The site on this target, a biotin attachment protein from Thermoprotei, posed a problem of mixed chemistry. Its strands were largely nonpolar, an adjoining loop presented proline and tryptophan rings, and acidic groups lay close to both. A binder had to cover the greasy surface without stranding polar groups away from water. All structures and outcomes here were computed by structure prediction, and none was measured in an assay.

Target sequence: MIREIVVPKDLWPRRGDWRGKIINIYVSEGDKVSSGDQLFEIEIEKAVLVIESEHNGVIKKILVKPGDDVRPGDPVMIIETSDD

Starting nanobody (VHH): EVQLQASGGGLVQAGGSLRLSCAASGRTFSRGDMAWFRQAPGKEREFVTAINFLSGSTSYTDSVKGRFTISRDNAKNTVYLEMNSLKPEDTAVYYCATTKYLFAGPVSDEDWYHYWGQGTQVTVSS

The two are predicted to dock like this:
Amino acid sequence: MIREIVVPKDLWPRRGDWRGKIINIYVSEGDKVSSGDQLFEIEIEKAVLVIESEHNGVIKKILVKPGDDVRPGDPVMIIETSDD
Amino acid sequence: EVQLQASGGGLVQAGGSLRLSCAASGRTFSRGDMAWFRQAPGKEREFVTAINFLSGSTSYTDSVKGRFTISRDNAKNTVYLEMNSLKPEDTAVYYCATTKYLFAGPVSDEDWYHYWGQGTQVTVSS
Repeated sequence: MIREIVVPKDLWPRRGDWRGKIINIYVSEGDKVSSGDQLFEIEIEKAVLVIESEHNGVIKKILVKPGDDVRPGDPVMIIETSDD
Repeated sequence: EVQLQASGGGLVQAGGSLRLSCAASGRTFSRGDMAWFRQAPGKEREFVTAINFLSGSTSYTDSVKGRFTISRDNAKNTVYLEMNSLKPEDTAVYYCATTKYLFAGPVSDEDWYHYWGQGTQVTVSS
């Protein structure tokens, strides 16, 4: 199944207008990932959060690069999932 | 979704000890920081202590250093708070909390904790 991996909207509870910055991307297009694998790192003000895969699958496309400013819900990458 | 259940509160005389437990259950366990906050009547909820999942590093608010110890039992998905030399000013509802994400930042800022327990009352009499 093809899915977008997005910037989670709930990284900062009760705030819908925050912005973050992509600090690092731990995967490349074509990489196989398992649930729990680290995908990317985002900075929001003074906090750094790591976003992990919720699925097993293959990274099909990466839509951002380190240094990019992002908003809640922005697509970061495309994954083809292999778990139901 | 993580569900947290805090327990172990009660009434104790000053100088006494209590051990609080926070059991995590659900499909996904937190891999981030686990923390205790407390709220006394008429006051804002305040940070007490946290333990970082990855590093094992602990943080304590100044008023509890040397008296309180946080620990984690990964096999039981449980966090403990050992409270010794209790004082009347420790009287509060104690809440456990955890982050949804791996987190590095201001561990004392409650806005970064996504899952919260119901709380357990600690009352310290003089």

Numbering runs sequentially along each chain and follows no antibody scheme. The starting model bound through CDR3. The binder's Leu102 and Ala104 made backbone hydrogen bonds with the target's Val50 and Val48, and its Lys100 formed a salt bridge with the target's Asp10. A script made each candidate by editing the best binder so far, called the working design.

## Candidate 1: position 103

The modeled complex suggested that editing phenylalanine 103 to valine left binding about unchanged. In CDR3, Phe103 had packed against the target's Ala47 and Leu49, whereas valine only grazed Val48 and Leu49. Elsewhere, the binder's Ala104 gained packing with the target's Val48, and its Asp111 with Trp12, which may have offset the smaller side chain. The edit was not kept.

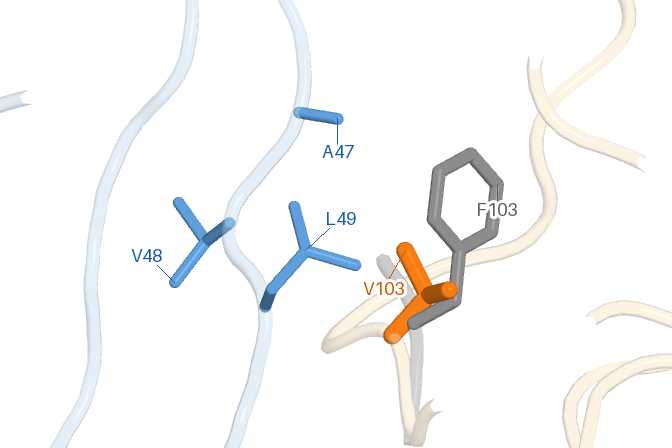
Phenylalanine 103 to valine beside Ala47, Val48 and Leu49, with the old side chain gray, the new one orange and target residues blue. Dashes in these pictures mark polar contacts in a single prediction; the description keeps to bonds found in a majority of the models.

## Candidate 2: positions 102 and 112

The predicted effect of editing leucine 102 to serine and tryptophan 112 to phenylalanine, both in CDR3, was stronger binding. Serine gave up leucine's packing on the target's Val50, but held the backbone hydrogen bond and added a hydrogen bond to Glu52. Trp112 had covered the target's Trp12, Ile44, Ala47 and Leu49, while the smaller ring settled on Leu11, Trp12 and Ala47. The binder's Leu54 and Ala104 also gained packing on Val50 and Val48, respectively. A hydroxyl suits an acidic neighbor and a phenyl ring a nonpolar patch, so either edit could have helped. Both entered the working design.

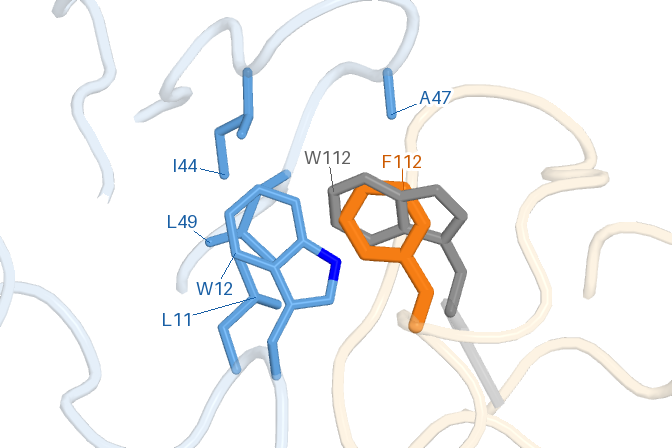
Tryptophan 112 to phenylalanine, with the target's Leu11, Trp12, Ile44, Ala47 and Leu49.

## Candidate 3: positions 103 and 104

With phenylalanine 103 edited to histidine and alanine 104 to tryptophan, predicted affinity fell sharply. Phe103 had rested on the target's Ala47 and Leu49, and Ala104 had both packed on and hydrogen-bonded to Val48. The new binder could not be placed reliably. A polar ring on a greasy surface, or a bulky indole crowding the paired backbones, could have been responsible. Both edits were dropped.

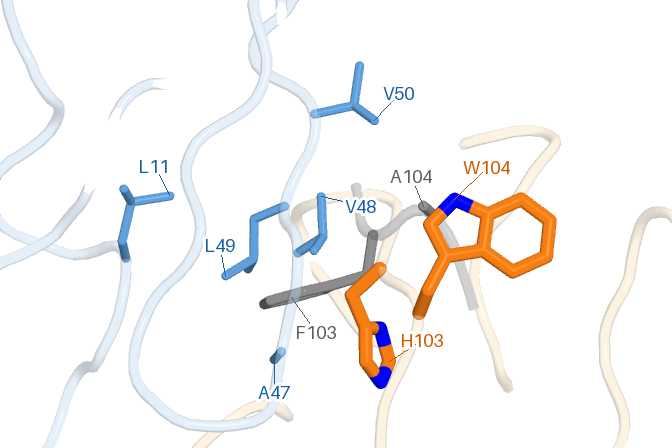
Phenylalanine 103 to histidine and alanine 104 to tryptophan, near the target's Ala47, Val48, Leu49 and Val50.

## Candidate 4: positions 54 and 112

Once leucine 54 was edited to isoleucine and phenylalanine 112 to serine, the modeled interaction was severely undermined. Leu54, in CDR2, had lain against the target's Val50, and Phe112 against Leu11, Trp12 and Ala47. No dependable complex emerged. Replacing a ring with a small hydroxyl group was the more drastic change, but isoleucine's different branching may also have mattered. Neither was kept.

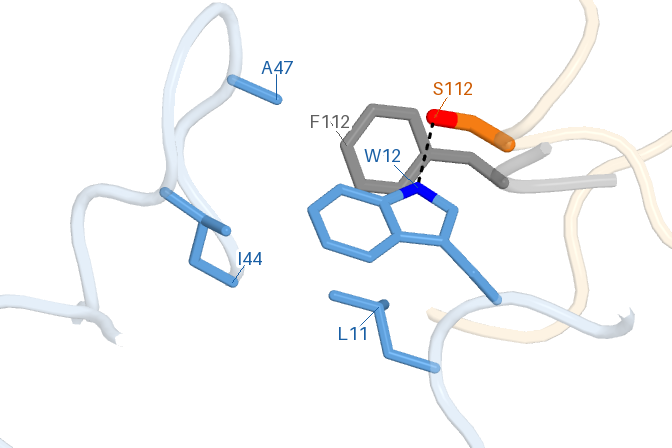
Phenylalanine 112 to serine, with the target's Leu11, Trp12, Ile44 and Ala47.

## Candidate 5: position 53

The binder with phenylalanine 53 edited to glycine was a stronger predicted hit than the working design. This CDR2 position had no consistent contact with the target before or after, so contacts did not explain the gain. Glycine may have let the loop settle differently around the neighboring Leu54. The edit was carried forward.

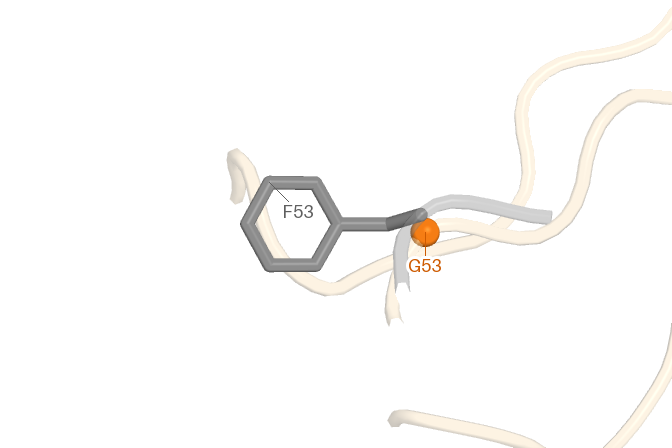
Phenylalanine 53 to glycine, with no target residue near enough to draw.

## Candidate 6: positions 54 and 112

The model suggested that editing leucine 54 to phenylalanine and phenylalanine 112 to tyrosine greatly loosened binding. Leu54 had packed on the target's Val50, and Phe112 on Leu11, Trp12, Ile44 and Ala47. Afterward, the binder's placement was uncertain. Tyrosine may have pushed a hydroxyl into nonpolar surroundings, or the ring at 54 may have been too large. The working design stood.

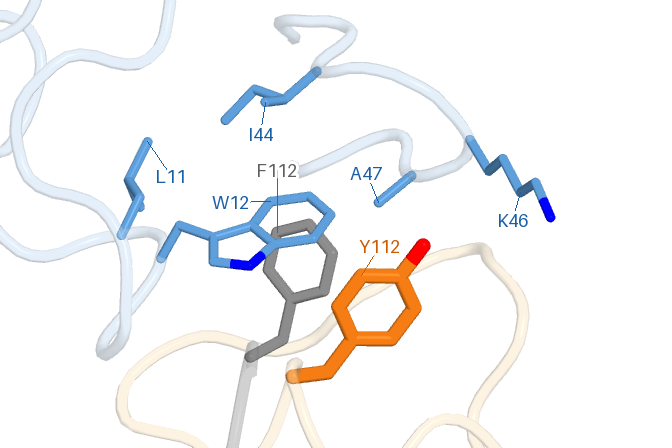
Phenylalanine 112 to tyrosine, with the target's Leu11, Trp12, Ile44, Lys46 and Ala47.

## Candidate 7: position 101

The predicted effect of editing tyrosine 101 to glutamine was weaker binding. This CDR3 tyrosine had packed on the target's Pro8, Asp10, Leu11 and Leu49 and hydrogen-bonded to Asp10. Glutamine kept the nonpolar neighbors but lost both interactions with Asp10. A rigid ring probably presented a polar group there better than a flexible amide could. Tyrosine stayed.

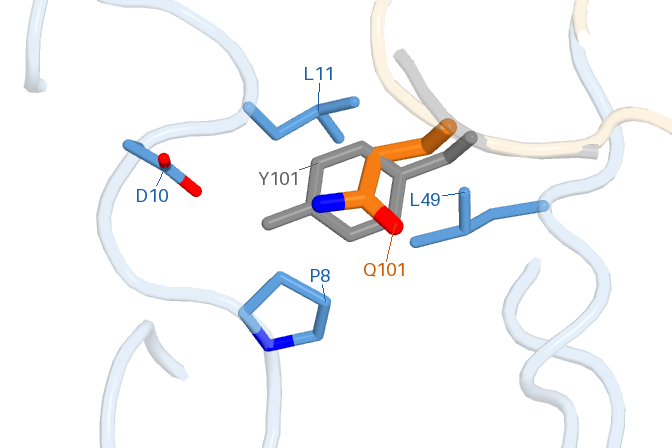
Tyrosine 101 to glutamine, with the target's Pro8, Asp10, Leu11 and Leu49.

## Candidate 8: positions 109 and 114

With aspartate 109 edited to serine and histidine 114 to phenylalanine, both in CDR3, predicted affinity rose. Asp109 had sat near the target's Glu45, like charge against like, while serine made no lasting contact. His114 had hydrogen-bonded to the backbone of the target's Asp10 and packed on Leu11 and Pro13. Phenylalanine instead lay against Trp12 and Pro13. Relief of repulsion and ring packing were both plausible causes, and the two edits joined the working design together.

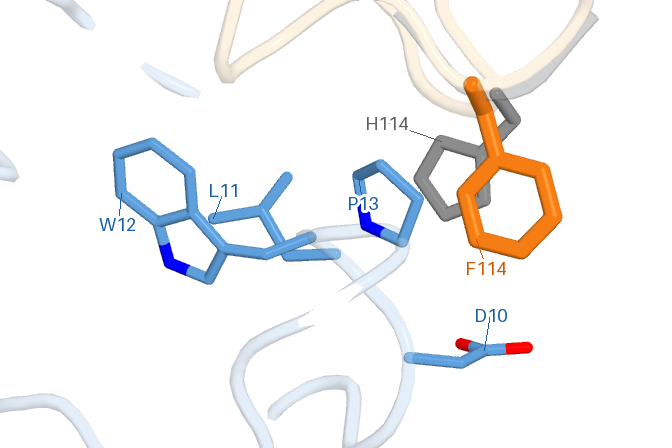
Histidine 114 to phenylalanine, with the target's Asp10, Leu11, Trp12 and Pro13.

## Candidate 9: position 113

Once tyrosine 113 was edited to tryptophan, the predicted interaction was badly weakened. Tyr113 had only brushed the target's Pro13, yet tryptophan left the model without a trustworthy binding position. So slight a contact did not account for this. Tyrosine may have supported the shape of CDR3 in a way that the larger ring could not. The edit was discarded.

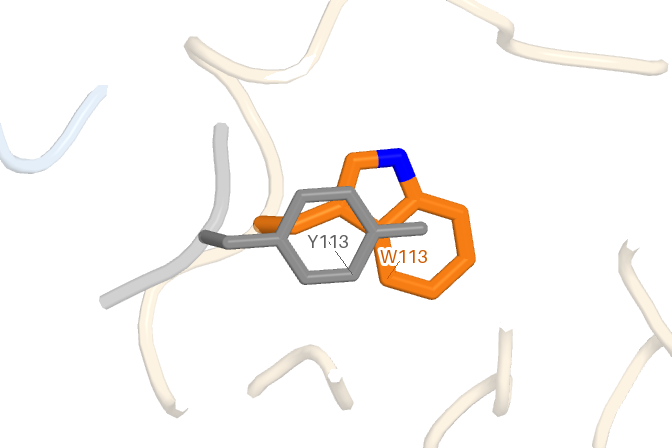
Tyrosine 113 to tryptophan, with no target residue within drawing range.

## Candidate 10: position 113

The binder with tyrosine 113 edited to leucine was a much weaker predicted hit than the working design. The faint contact with the target's Pro13 disappeared, and the binder's Phe114 lost its packing on Trp12. Since a larger and a smaller side chain had both fared poorly, tyrosine's particular shape probably helped position its neighbors. It was retained.

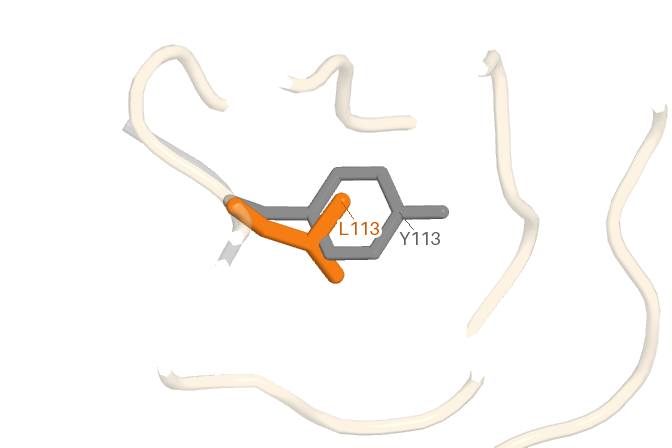
Tyrosine 113 to leucine, with no target residue close enough to show.

## Candidate 11: positions 103 and 114

The modeling suggested that editing phenylalanine 103 to serine and phenylalanine 114 to serine loosened binding greatly. The ring at 103 had covered the target's Ala47 and Leu49, and the ring at 114 its Trp12 and Pro13. Without them, no convincing complex formed. Stripping nonpolar surface from two patches at once was the likely cause, though neither share could be judged. Both rings stayed.

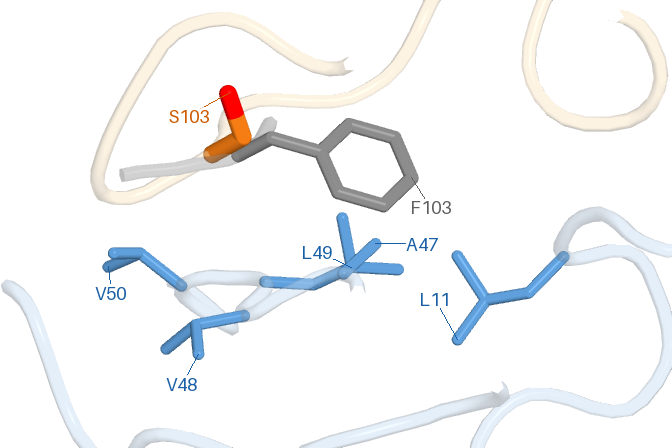
Phenylalanine 103 to serine, with the target's Leu11, Ala47, Val48, Leu49 and Val50.

## Candidate 12: positions 102 and 112

The computed effect of editing serine 102 to alanine and phenylalanine 112 to tryptophan was weaker binding. Alanine preserved the backbone hydrogen bond to the target's Val50 but had no hydroxyl for Glu52. Tryptophan kept contact with the target's Trp12, Ile44 and Ala47 and reached Leu49, which the binder's Tyr101 stopped touching. The larger ring may have displaced Tyr101, or the lost hydrogen bond may have mattered. Neither edit was adopted.

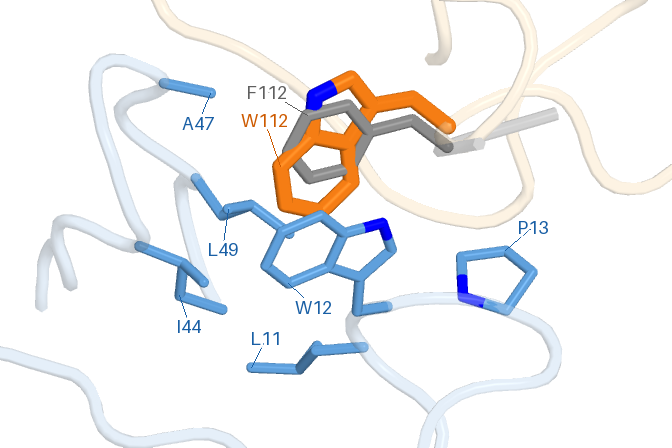
Phenylalanine 112 to tryptophan, with the target's Leu11, Trp12, Pro13, Ile44, Ala47 and Leu49.

## Candidate 13: positions 54 and 107

With leucine 54 edited to threonine and valine 107 to isoleucine, predicted affinity dropped steeply. Threonine lost leucine's packing on the target's Val50 and only skimmed Gln38. At 107, in CDR3, both side chains lay at the fringe of the target's Ala47. The contacts pointed toward threonine being too short and polar, although an effect of isoleucine on the loop remained possible. The pair was set aside.

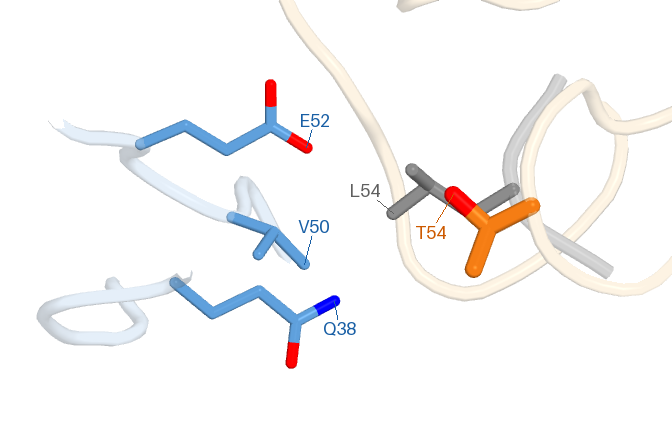
Leucine 54 to threonine, with the target's Gln38, Val50 and Glu52.

## Candidate 14: positions 107 and 113

Once valine 107 was edited to methionine and tyrosine 113 to methionine, the modeled interaction was undermined. As before, the binder's 107 only grazed the target's Ala47 and its 113 only grazed Pro13, while Phe114 gained packing on Leu11. These contacts did not explain the decline, though it fitted a structural role for Tyr113. The working design was unchanged.

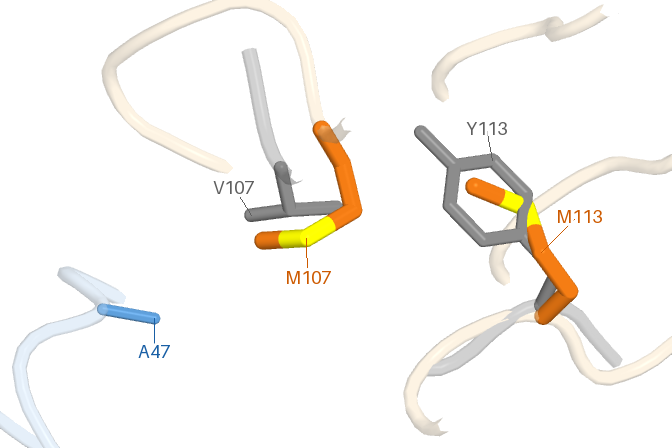
Valine 107 to methionine and tyrosine 113 to methionine, with the target's Ala47.

## Candidate 15: positions 107 and 114

The binder with valine 107 edited to leucine and phenylalanine 114 to proline was a far weaker predicted hit. Val107 had been marginal to the target's Ala47, while Phe114 had packed on Trp12 and Pro13. The model found no reliable arrangement afterward. Proline removes the aromatic ring and constrains the backbone, which may have distorted CDR3, but leucine could also have contributed. Neither was kept.

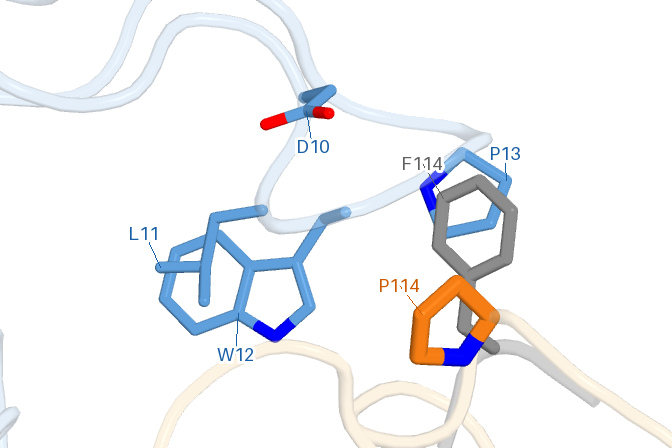
Phenylalanine 114 to proline, with the target's Asp10, Leu11, Trp12 and Pro13.

## Candidate 16: positions 101 and 111

The modeled complex suggested that editing tyrosine 101 to histidine and aspartate 111 to leucine made little difference to binding. Histidine reproduced tyrosine's packing on the target's Pro8, Asp10, Leu11 and Leu49, along with the hydrogen bond to Asp10. Nearby in CDR3, Leu111 packed on the target's Trp12, where aspartate had only brushed Trp12 and Pro13. Set beside the glutamine result, this suggested that 101 suited a ring able to donate a hydrogen bond. The edits were not carried forward.

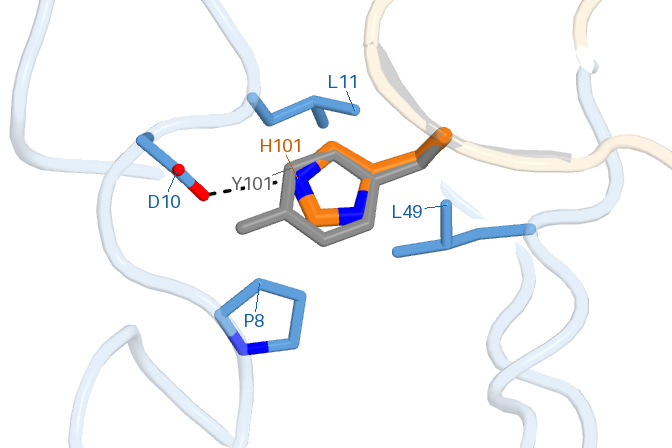
Tyrosine 101 to histidine, with the target's Pro8, Asp10, Leu11 and Leu49.

## Candidate 17: positions 102 and 114

Editing serine 102 to leucine and phenylalanine 114 to histidine was predicted to make binding neither stronger nor weaker. Leucine kept the backbone bond to the target's Val50 and packed on Glu52 in place of hydrogen-bonding to it. Histidine left the target's Trp12, packed on Leu11 and Pro13, and regained its bond to the Asp10 backbone. The binder's Phe103 also reached Leu11, and its Glu110 made a backbone hydrogen bond with the target's Arg14. Restoring these starting residues at no clear cost hinted that the earlier gains owed something to Phe112 and Ser109, though the new contacts may have compensated. The working design stood.

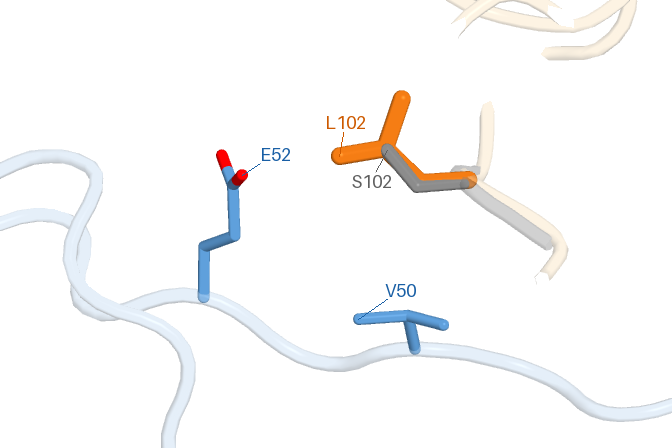
Serine 102 to leucine, with the target's Val50 and Glu52.

## The resulting design

The best design overall was candidate 8, which carried phenylalanine 53 to glycine, leucine 102 to serine, aspartate 109 to serine, tryptophan 112 to phenylalanine and histidine 114 to phenylalanine. It was predicted to bind far better than the start, with moderate confidence in the interface. Its model also showed a salt bridge from the unedited Arg31, in CDR1, to the target's Glu52.

Final sequence: EVQLQASGGGLVQAGGSLRLSCAASGRTFSRGDMAWFRQAPGKEREFVTAINGLSGSTSYTDSVKGRFTISRDNAKNTVYLEMNSLKPEDTAVYYCATTKYSFAGPVSSEDFYFYWGQGTQVTVSS

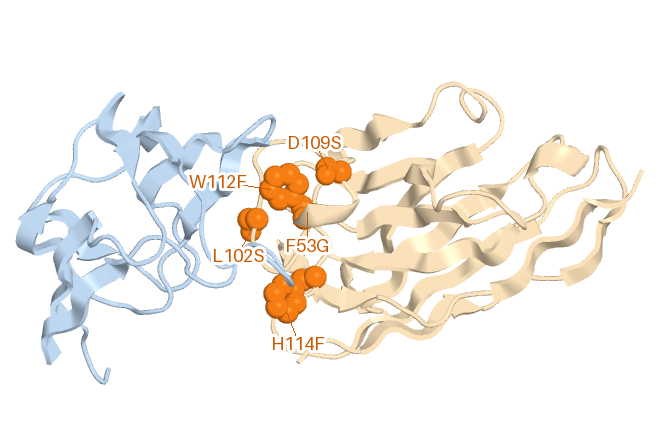
The whole final complex, with the target pale blue, the binder pale orange and side chains that differ from the start as orange spheres.

## What the target wanted

The predictions favored a CDR3 whose backbone at 102 and 104 paired with the target's Val50 and Val48, with serine or leucine at 102 and alanine at 104. Around that pairing, they favored nonpolar cover: phenylalanine or valine at 103 near the target's Leu49, phenylalanine at 112 against Trp12, Ile44 and Ala47, and leucine at 54 on Val50. Phenylalanine or histidine served at 114, beside the target's Pro13.

The target's acids were met by complementary groups, with Lys100 and a hydrogen-bonding ring at 101 facing Asp10, and Arg31 and Ser102 facing Glu52. A neutral residue at 109 avoided a like charge near Glu45. Away from the main contacts, the predictions favored glycine at 53 and tyrosine at 113.

The clearest things to avoid, each tested alone, were glutamine at 101 and tryptophan or leucine at 113. Serine in place of the interface rings, histidine at 103, bulk at 104, tyrosine at 112, proline at 114 and replacements for Leu54 or Val107 also accompanied predicted losses, but only in paired edits, so their individual costs remained uncertain.